Fitting a nanobody to GrlR

A protein surface built mostly of strands poses a mixed chemical problem: oily, polar and charged side chains lie side by side, and a binder must compensate for the water it displaces from them. Here the surface belongs to GrlR, a negative regulator of type III secretion, from Rhodopseudomonas.

Target sequence: MTNCLRGFYTAEFETARKKAHGVVMLQDGQIRGGDSSFAYVGSYTQDGARVFGNLRGTRHANADHPDHYSVFGIDPVDVDFDGVASDGYVSIEGSARETPSLSMRALLKRIGD

Starting nanobody: EVQLLESGGGEVQPGGSLRLSCAASGFLFFDYTMSWYRQAPGKQREWVSYIKLSGKTGYAESVKGRFTISRDNAKNTLYLQMSSLRAEDTAVYYCAKIKWFPKDLKSVDAVDVWGQGTLVTVKP

Here is the predicted structure of the unmutated complex.
Amino acid sequence: MTNCLRGFYTAEFETARKKAHGVVMLQDGQIRGGDSSFAYVGSYTQDGARVFGNLRGTRHANADHPDHYSVFGIDPVDVDFDGVASDGYVSIEGSARETPSLSMRALLKRIGD
Amino acid sequence: EVQLLESGGGEVQPGGSLRLSCAASGFLFFDYTMSWYRQAPGKQREWVSYIKLSGKTGYAESVKGRFTISRDNAKNTLYLQMSSLRAEDTAVYYCAKIKWFPKDLKSVDAVDVWGQGTLVTVKP
Repeated sequence: MTNCLRGFYTAEFETARKKAHGVVMLQDGQIRGGDSSFAYVGSYTQDGARVFGNLRGTRHANADHPDHYSVFGIDPVDVDFDGVASDGYVSIEGSARETPSLSMRALLKRIGD
Repeated sequence: EVQLLESGGGEVQPGGSLRLSCAASGFLFFDYTMSWYRQAPGKQREWVSYIKLSGKTGYAESVKGRFTISRDNAKNTLYLQMSSLRAEDTAVYYCAKIKWFPKDLKSVDAVDVWGQGTLVTVKP
């Protein structure tokens, strides 16, 4: 098996509301990461190049500060996602469980192990 | 620098089959939904099929069950296998790179880059 996802990634996210940037660690089916406002905790399953799972975003910064709004406009948020890993990238589609019409794209780029 | 180059069009008898290919370059192919569109003489360009990065597909009702879209991310190539072709399928077929975050996946407004097109003619 040569397509192990384990590693440290930068992440770019986009929804209809805004873009955000963060970092995530993928290891042993677990997702951990964050951005300036939210901590990310979740899990993934890898099936060849396919990656799917769930991620919960939970605020860790002052909720009353205007710059700390979620890209989904809600918090906490559960995101169900499905994606494809290729050549050091993971390309992701997802949606918020609480607001399934609110979709998300993300691109992860490996920067370390 | 984004290029989409279609091939595989031509003339075919009714009930025949053709396989269209689209060689893609200049972008992270696997990171995008790709689609086929077609334009028959005197008609507006219409959506035919899409394939998402996840492998999920969609088809226009007029081609469902007869056409199969697929992708080979290792070769940066999009395919359309067309079977049971009818005269109504005569059109120029366009490979399309869909915007990274499209608002309406089936609309022509979702298209970021069009290919040049390849003509499919189904003889009467």

All structures and binding effects described here are computational predictions, with no experimental measurement behind them. Numbering runs sequentially along each chain and follows no antibody scheme. Each step mutates the nanobody and compares it with the parent, the best design up to that point.

1. What does Ser54Ala do in CDR2, where the serine only grazes target Val84 and Glu93? Predicted binding is improved, and the mutation is carried forward. The alanine lightly meets target Asp82 and Gly83, while binder Leu53 gains contact with target Arg105. Removing a hydroxyl with no evident partner may let the loop settle more comfortably.

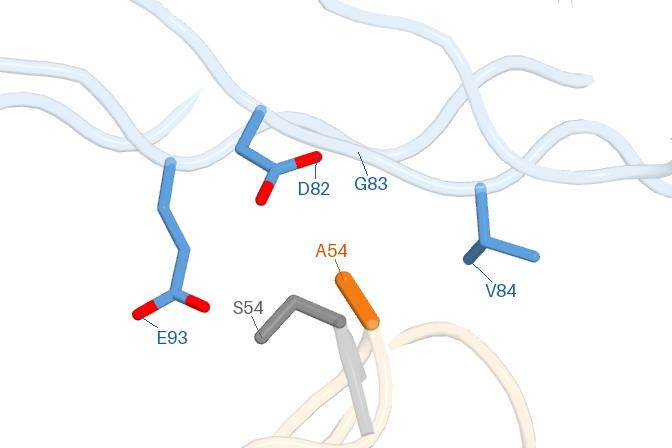
Ser54Ala beside target Asp82, Gly83, Val84 and Glu93, with the old side chain gray, the new one orange and target residues blue. Each close-up shows one of several predicted models, with close polar atoms joined by dashes; some don't hold up in repeat predictions, and the text doesn't count them.

2. Phe30 in CDR1 rests against target Val84, Ser86, Tyr89 and Ser91, so how does Phe30Leu fare? The predicted effect is strongly negative. The variant cannot be placed reliably on the target. Leucine is still hydrophobic, but it probably cannot cover this patch as a broad, flat ring does.

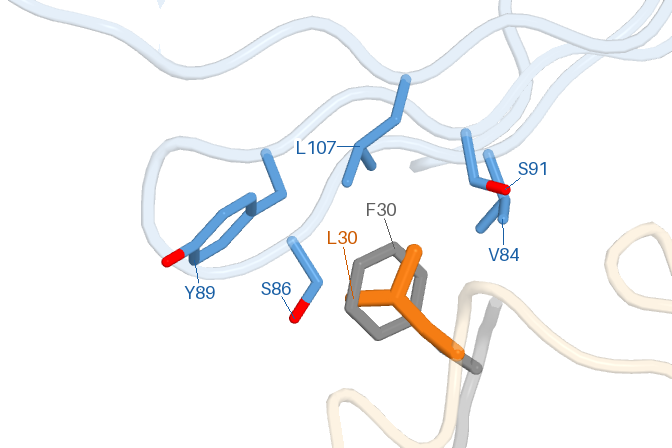
Phe30Leu with target Val84, Ser86, Tyr89 and Ser91.

3. What follows from Leu53His, at a CDR2 leucine touching target Ile92, Glu93 and Arg105? Predicted binding is reduced. Histidine lies against target Ser91 and Ile92 and hydrogen-bonds to the serine's side chain and backbone, while binder Leu28 gains contact with target Leu107. The new bonds may not repay the cost of taking a polar ring out of water.

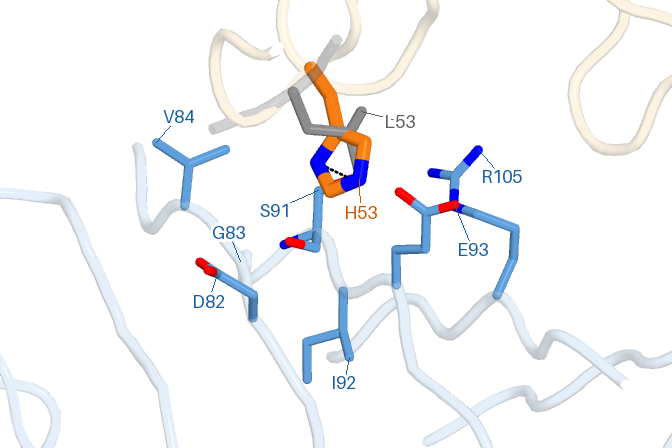
Leu53His near target Ser91, Ile92, Glu93 and Arg105.

4. In CDR3, Phe101 spreads over target Glu14, Thr15, Ala16, Ser103, Met104 and Arg105. What is the effect of Phe101Arg? Predicted binding is essentially unchanged, and the parent stays. Arginine gives up target Ser103 and Met104 but keeps the other contacts and forms a salt bridge with Glu14, which plausibly offsets the loss.

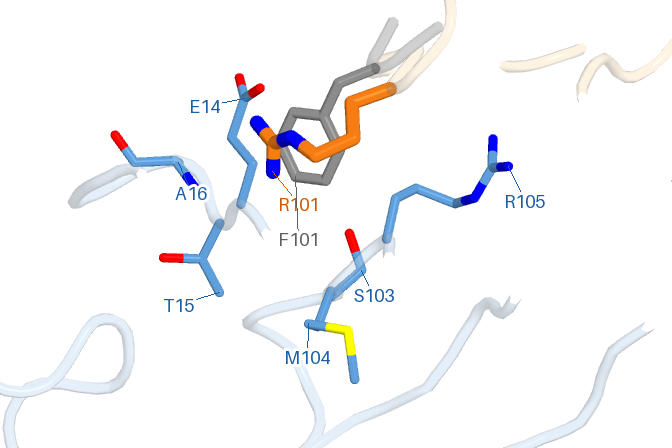
Phe101Arg with target Glu14 to Ala16 and Ser103 to Arg105.

5. And what of Phe101Asp, replacing the same ring between target Glu14 and Arg105? Predicted binding is greatly reduced, and no dependable bound arrangement emerges. Aspartate lacks the reach of phenylalanine or arginine, and target Glu14 probably repels it.

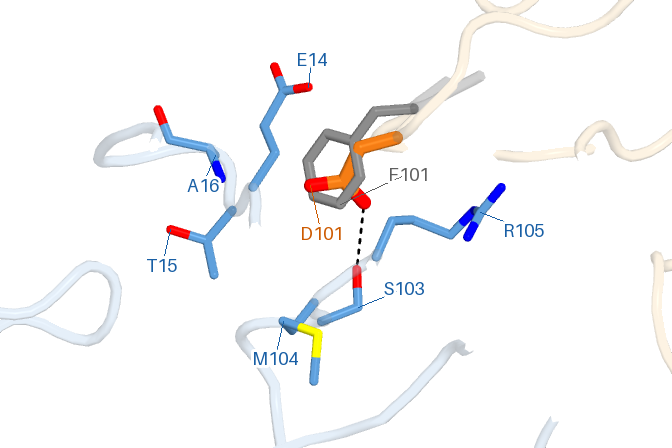
Phe101Asp with target Glu14 to Ala16 and Ser103 to Arg105.

6. The neighbouring Trp100 contacts target Glu14, Arg105 and Ala106, with a backbone hydrogen bond to Arg105. How does Trp100Asp compare? The predicted effect is large and negative, leaving the position of the nanobody uncertain. An acid might pair with target Arg105, but this short one probably sacrifices too much surface and brings negative charge near Glu14.

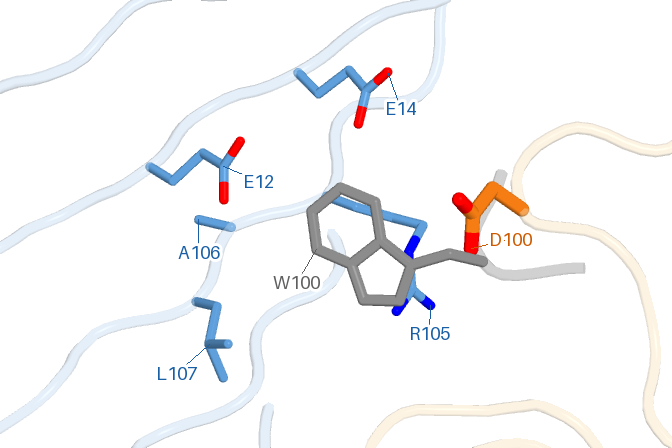
Trp100Asp near target Glu12, Glu14, Arg105 and Ala106.

7. What happens with Lys52Tyr, where the CDR2 lysine forms a salt bridge with target Glu93? Predicted binding is sharply reduced. The model finds no convincing way to seat the variant. Loss of a positive charge near the glutamate is a likely cause, and the bulky ring may add to the penalty.

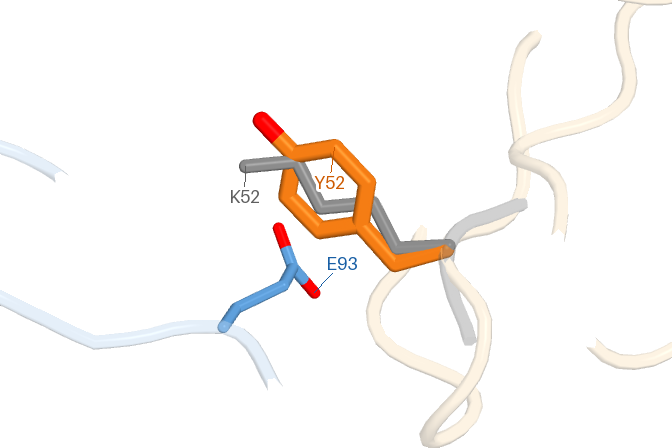
Lys52Tyr overlaid on the parent's pose, beside target Glu93.

8. Trp100 still lies along target Glu14, Arg105 and Ala106, so what does Trp100Arg bring? The predicted effect is positive, and this variant becomes the parent. Arg100 makes a salt bridge with target Glu14 and leans on Arg105 despite their like charges, while binder Phe101 loses contact with target Met104. The salt bridge seems to outweigh the repulsion, and arginine, unlike aspartate, is long enough to replace some of the tryptophan's surface.

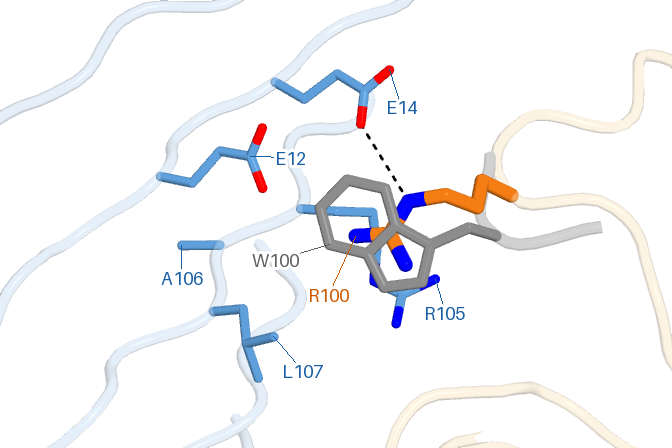
Trp100Arg near target Glu12, Glu14, Arg105 and Ala106.

9. Leu53 now touches target Ser91, Ile92, Glu93 and Arg105. Does moving its branch point, by Leu53Ile, matter? Predicted binding is improved, and the mutation is kept. Isoleucine retains all of those contacts except Arg105, and binder Lys52 loses its salt bridge with target Glu93. These losses do not explain the gain, though a side chain branched closer to the backbone may steady the loop.

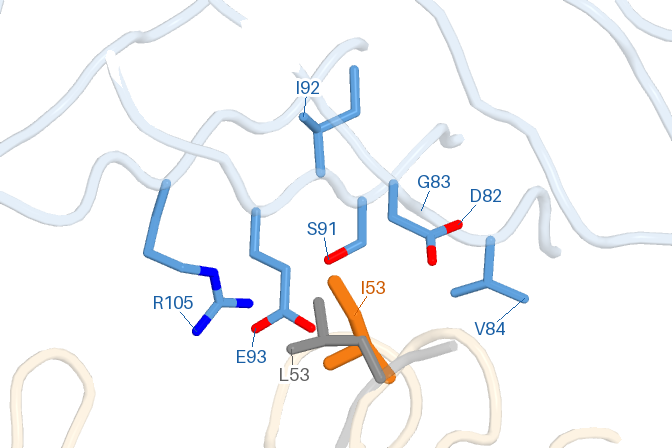
Leu53Ile near target Ser91, Ile92, Glu93 and Arg105.

10. With Ile53 seated on target Ser91, Ile92 and Glu93, what comes of Ile53Asp? Predicted binding is much reduced, with no trustworthy model of the complex. Aspartate would remove the hydrophobic contact with target Ile92 and set an acid beside Glu93. Together with the histidine result, this suggests that the position prefers a nonpolar side chain.

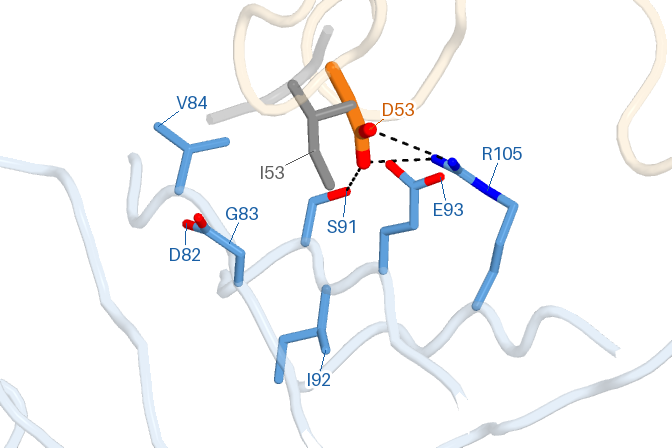
Ile53Asp near target Ser91, Ile92, Glu93 and Arg105.

11. How does Phe30Ile fare, now that the ring covers target Ser86, Tyr89, Ser91 and Leu107? Its predicted effect is negative. Isoleucine keeps target Ser86 and Ser91 and adds a backbone hydrogen bond to the latter, but leaves Tyr89 and Leu107 to binder Leu28. Sharing the patch between aliphatic residues apparently does not replace the ring.

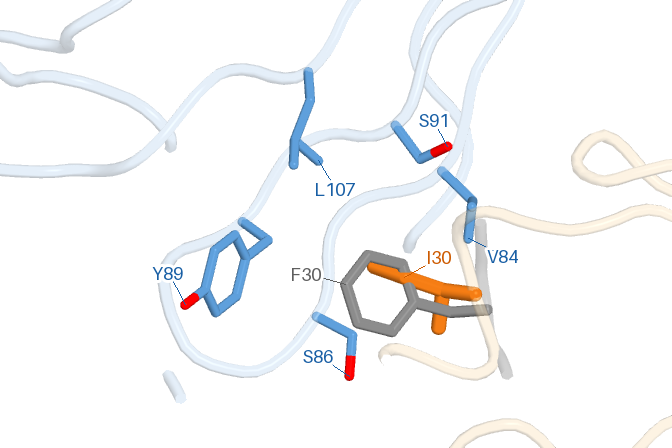
Phe30Ile with target Ser86, Tyr89, Ser91 and Leu107.

12. In this parent, Lys52 only brushes target Glu93. What does Lys52Thr do? Predicted binding is greatly reduced. Threonine hydrogen-bonds to Glu93, but binder Ala54 loses its contact with target Gly83. Since tyrosine also fares badly, lysine may contribute through longer-range attraction or by supporting the shape of CDR2, even without a salt bridge.

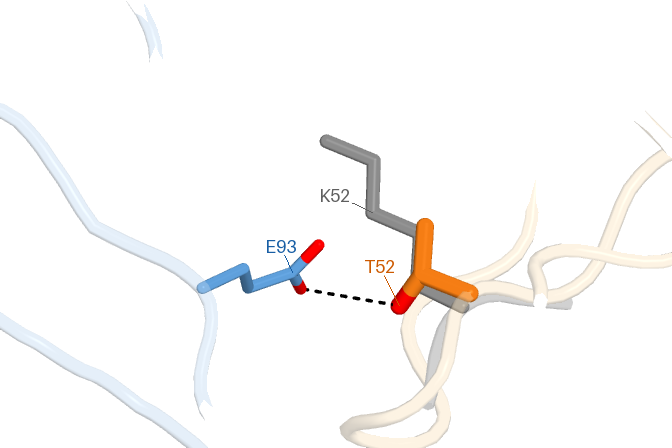
Lys52Thr beside target Glu93.

13. What about Leu28Ile, at a CDR1 leucine in only glancing contact with target Leu107? The predicted effect is strongly negative. Isoleucine finds no consistent partner on the target, and binder Phe30 loses its own contact with Leu107. Leucine may help position that ring, although the contacts hardly account for so large an effect.

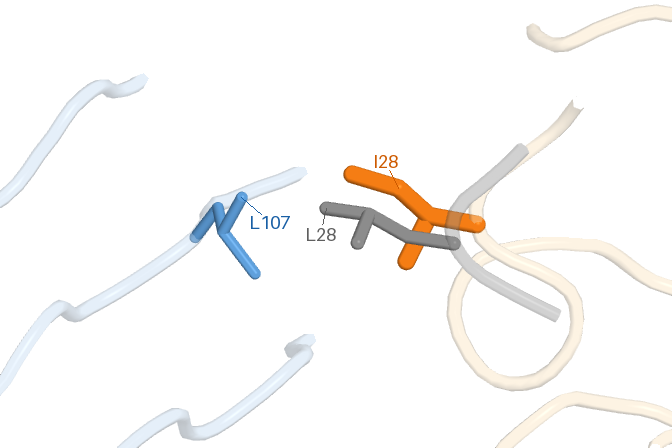
Leu28Ile beside target Leu107.

14. How does Phe30Leu behave in the current parent, where the ring lies on target Ser86, Tyr89, Ser91 and Leu107? Predicted binding is reduced, though less severely than in step 2. Leucine touches target Val84 and Ser91, and binder Leu28 takes up Tyr89 and Leu107, as it does with Phe30Ile. This again points to a need for the breadth of the ring.

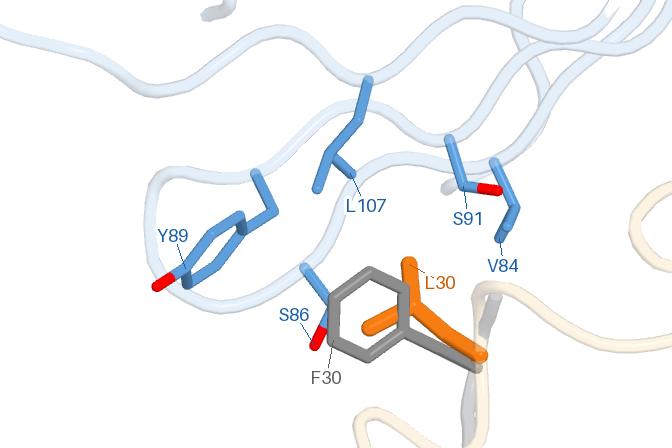
Phe30Leu with target Val84, Ser86, Tyr89, Ser91 and Leu107.

15. Asp31 in CDR1 touches and hydrogen-bonds to target Ser91, and makes both a salt bridge and a backbone hydrogen bond with target Arg105. What results from Asp31Ala? Predicted binding is sharply reduced. Alanine merely skims Ser91, and binder Phe30, Ala54 and Phe101 lose target Leu107, Gly83 and Ser103, respectively. Losses in every CDR suggest that the aspartate helps align the whole interface.

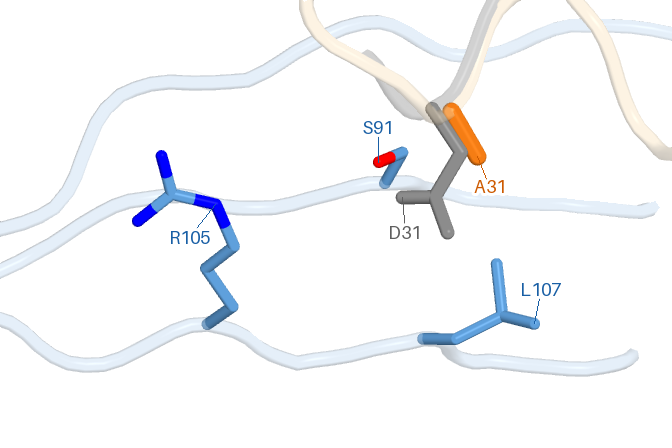
Asp31Ala with target Ser91, Arg105 and Leu107.

16. What if the same aspartate, bonded to target Ser91 and Arg105, becomes an amide through Asp31Asn? The predicted effect is negative, but milder than with alanine. Asparagine preserves the contact and hydrogen bond with Ser91 while losing the links to Arg105. Hydrogen bonding and negative charge therefore both appear to contribute.

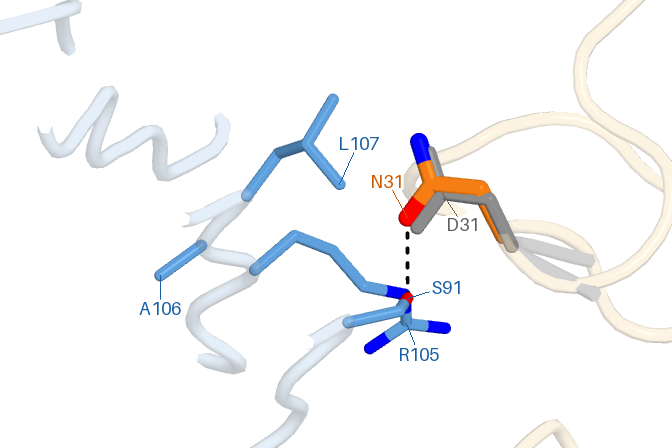
Asp31Asn with target Ser91, Arg105, Ala106 and Leu107.

17. Tyr32 in CDR1 sits just within reach of target Arg105, so what does Tyr32Leu change? Predicted binding is reduced. Leucine makes the same marginal contact, so the interface offers no clear explanation. The tyrosine may instead support the nanobody's own loops.

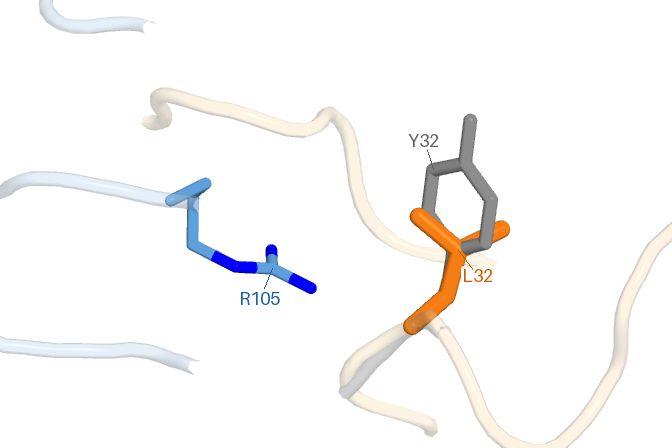
Tyr32Leu beside target Arg105.

The best design of the series is Leu53Ile/Ser54Ala/Trp100Arg. Its predicted binding is greatly improved over the start, and its interface is modelled with confidence.

Final sequence: EVQLLESGGGEVQPGGSLRLSCAASGFLFFDYTMSWYRQAPGKQREWVSYIKIAGKTGYAESVKGRFTISRDNAKNTLYLQMSSLRAEDTAVYYCAKIKRFPKDLKSVDAVDVWGQGTLVTVKP

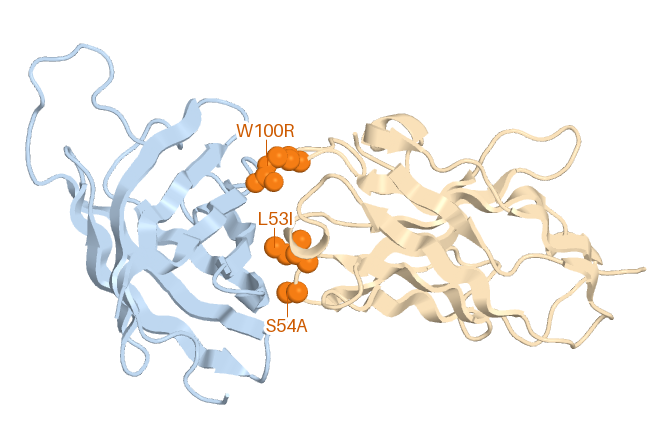
The final complex, with the target pale blue, the nanobody pale orange and the side chains of Leu53Ile/Ser54Ala/Trp100Arg as orange spheres.

The predictions favor a binder that covers the target's strands with well-shaped hydrophobic side chains and matches the charges around them. In CDR1, that means an aromatic ring at position 30 over target Ser86, Tyr89, Ser91 and Leu107, and aspartate at 31 to engage target Ser91 and Arg105. In CDR2, it means isoleucine at 53 against target Ser91 to Glu93, and a small nonpolar residue at 54 by target Asp82 and Gly83. In CDR3, arginine is preferred at 100, paired with target Glu14, while 101 suits a large side chain, either phenylalanine or arginine.

The predictions argue against aspartate at binder positions 53, 100 and 101, all near target glutamates, and against histidine at 53, aliphatic replacements at 30 and loss of the charge at 31. They also favor keeping binder Leu28, Tyr32 and Lys52, which seem to matter more than their light contacts suggest.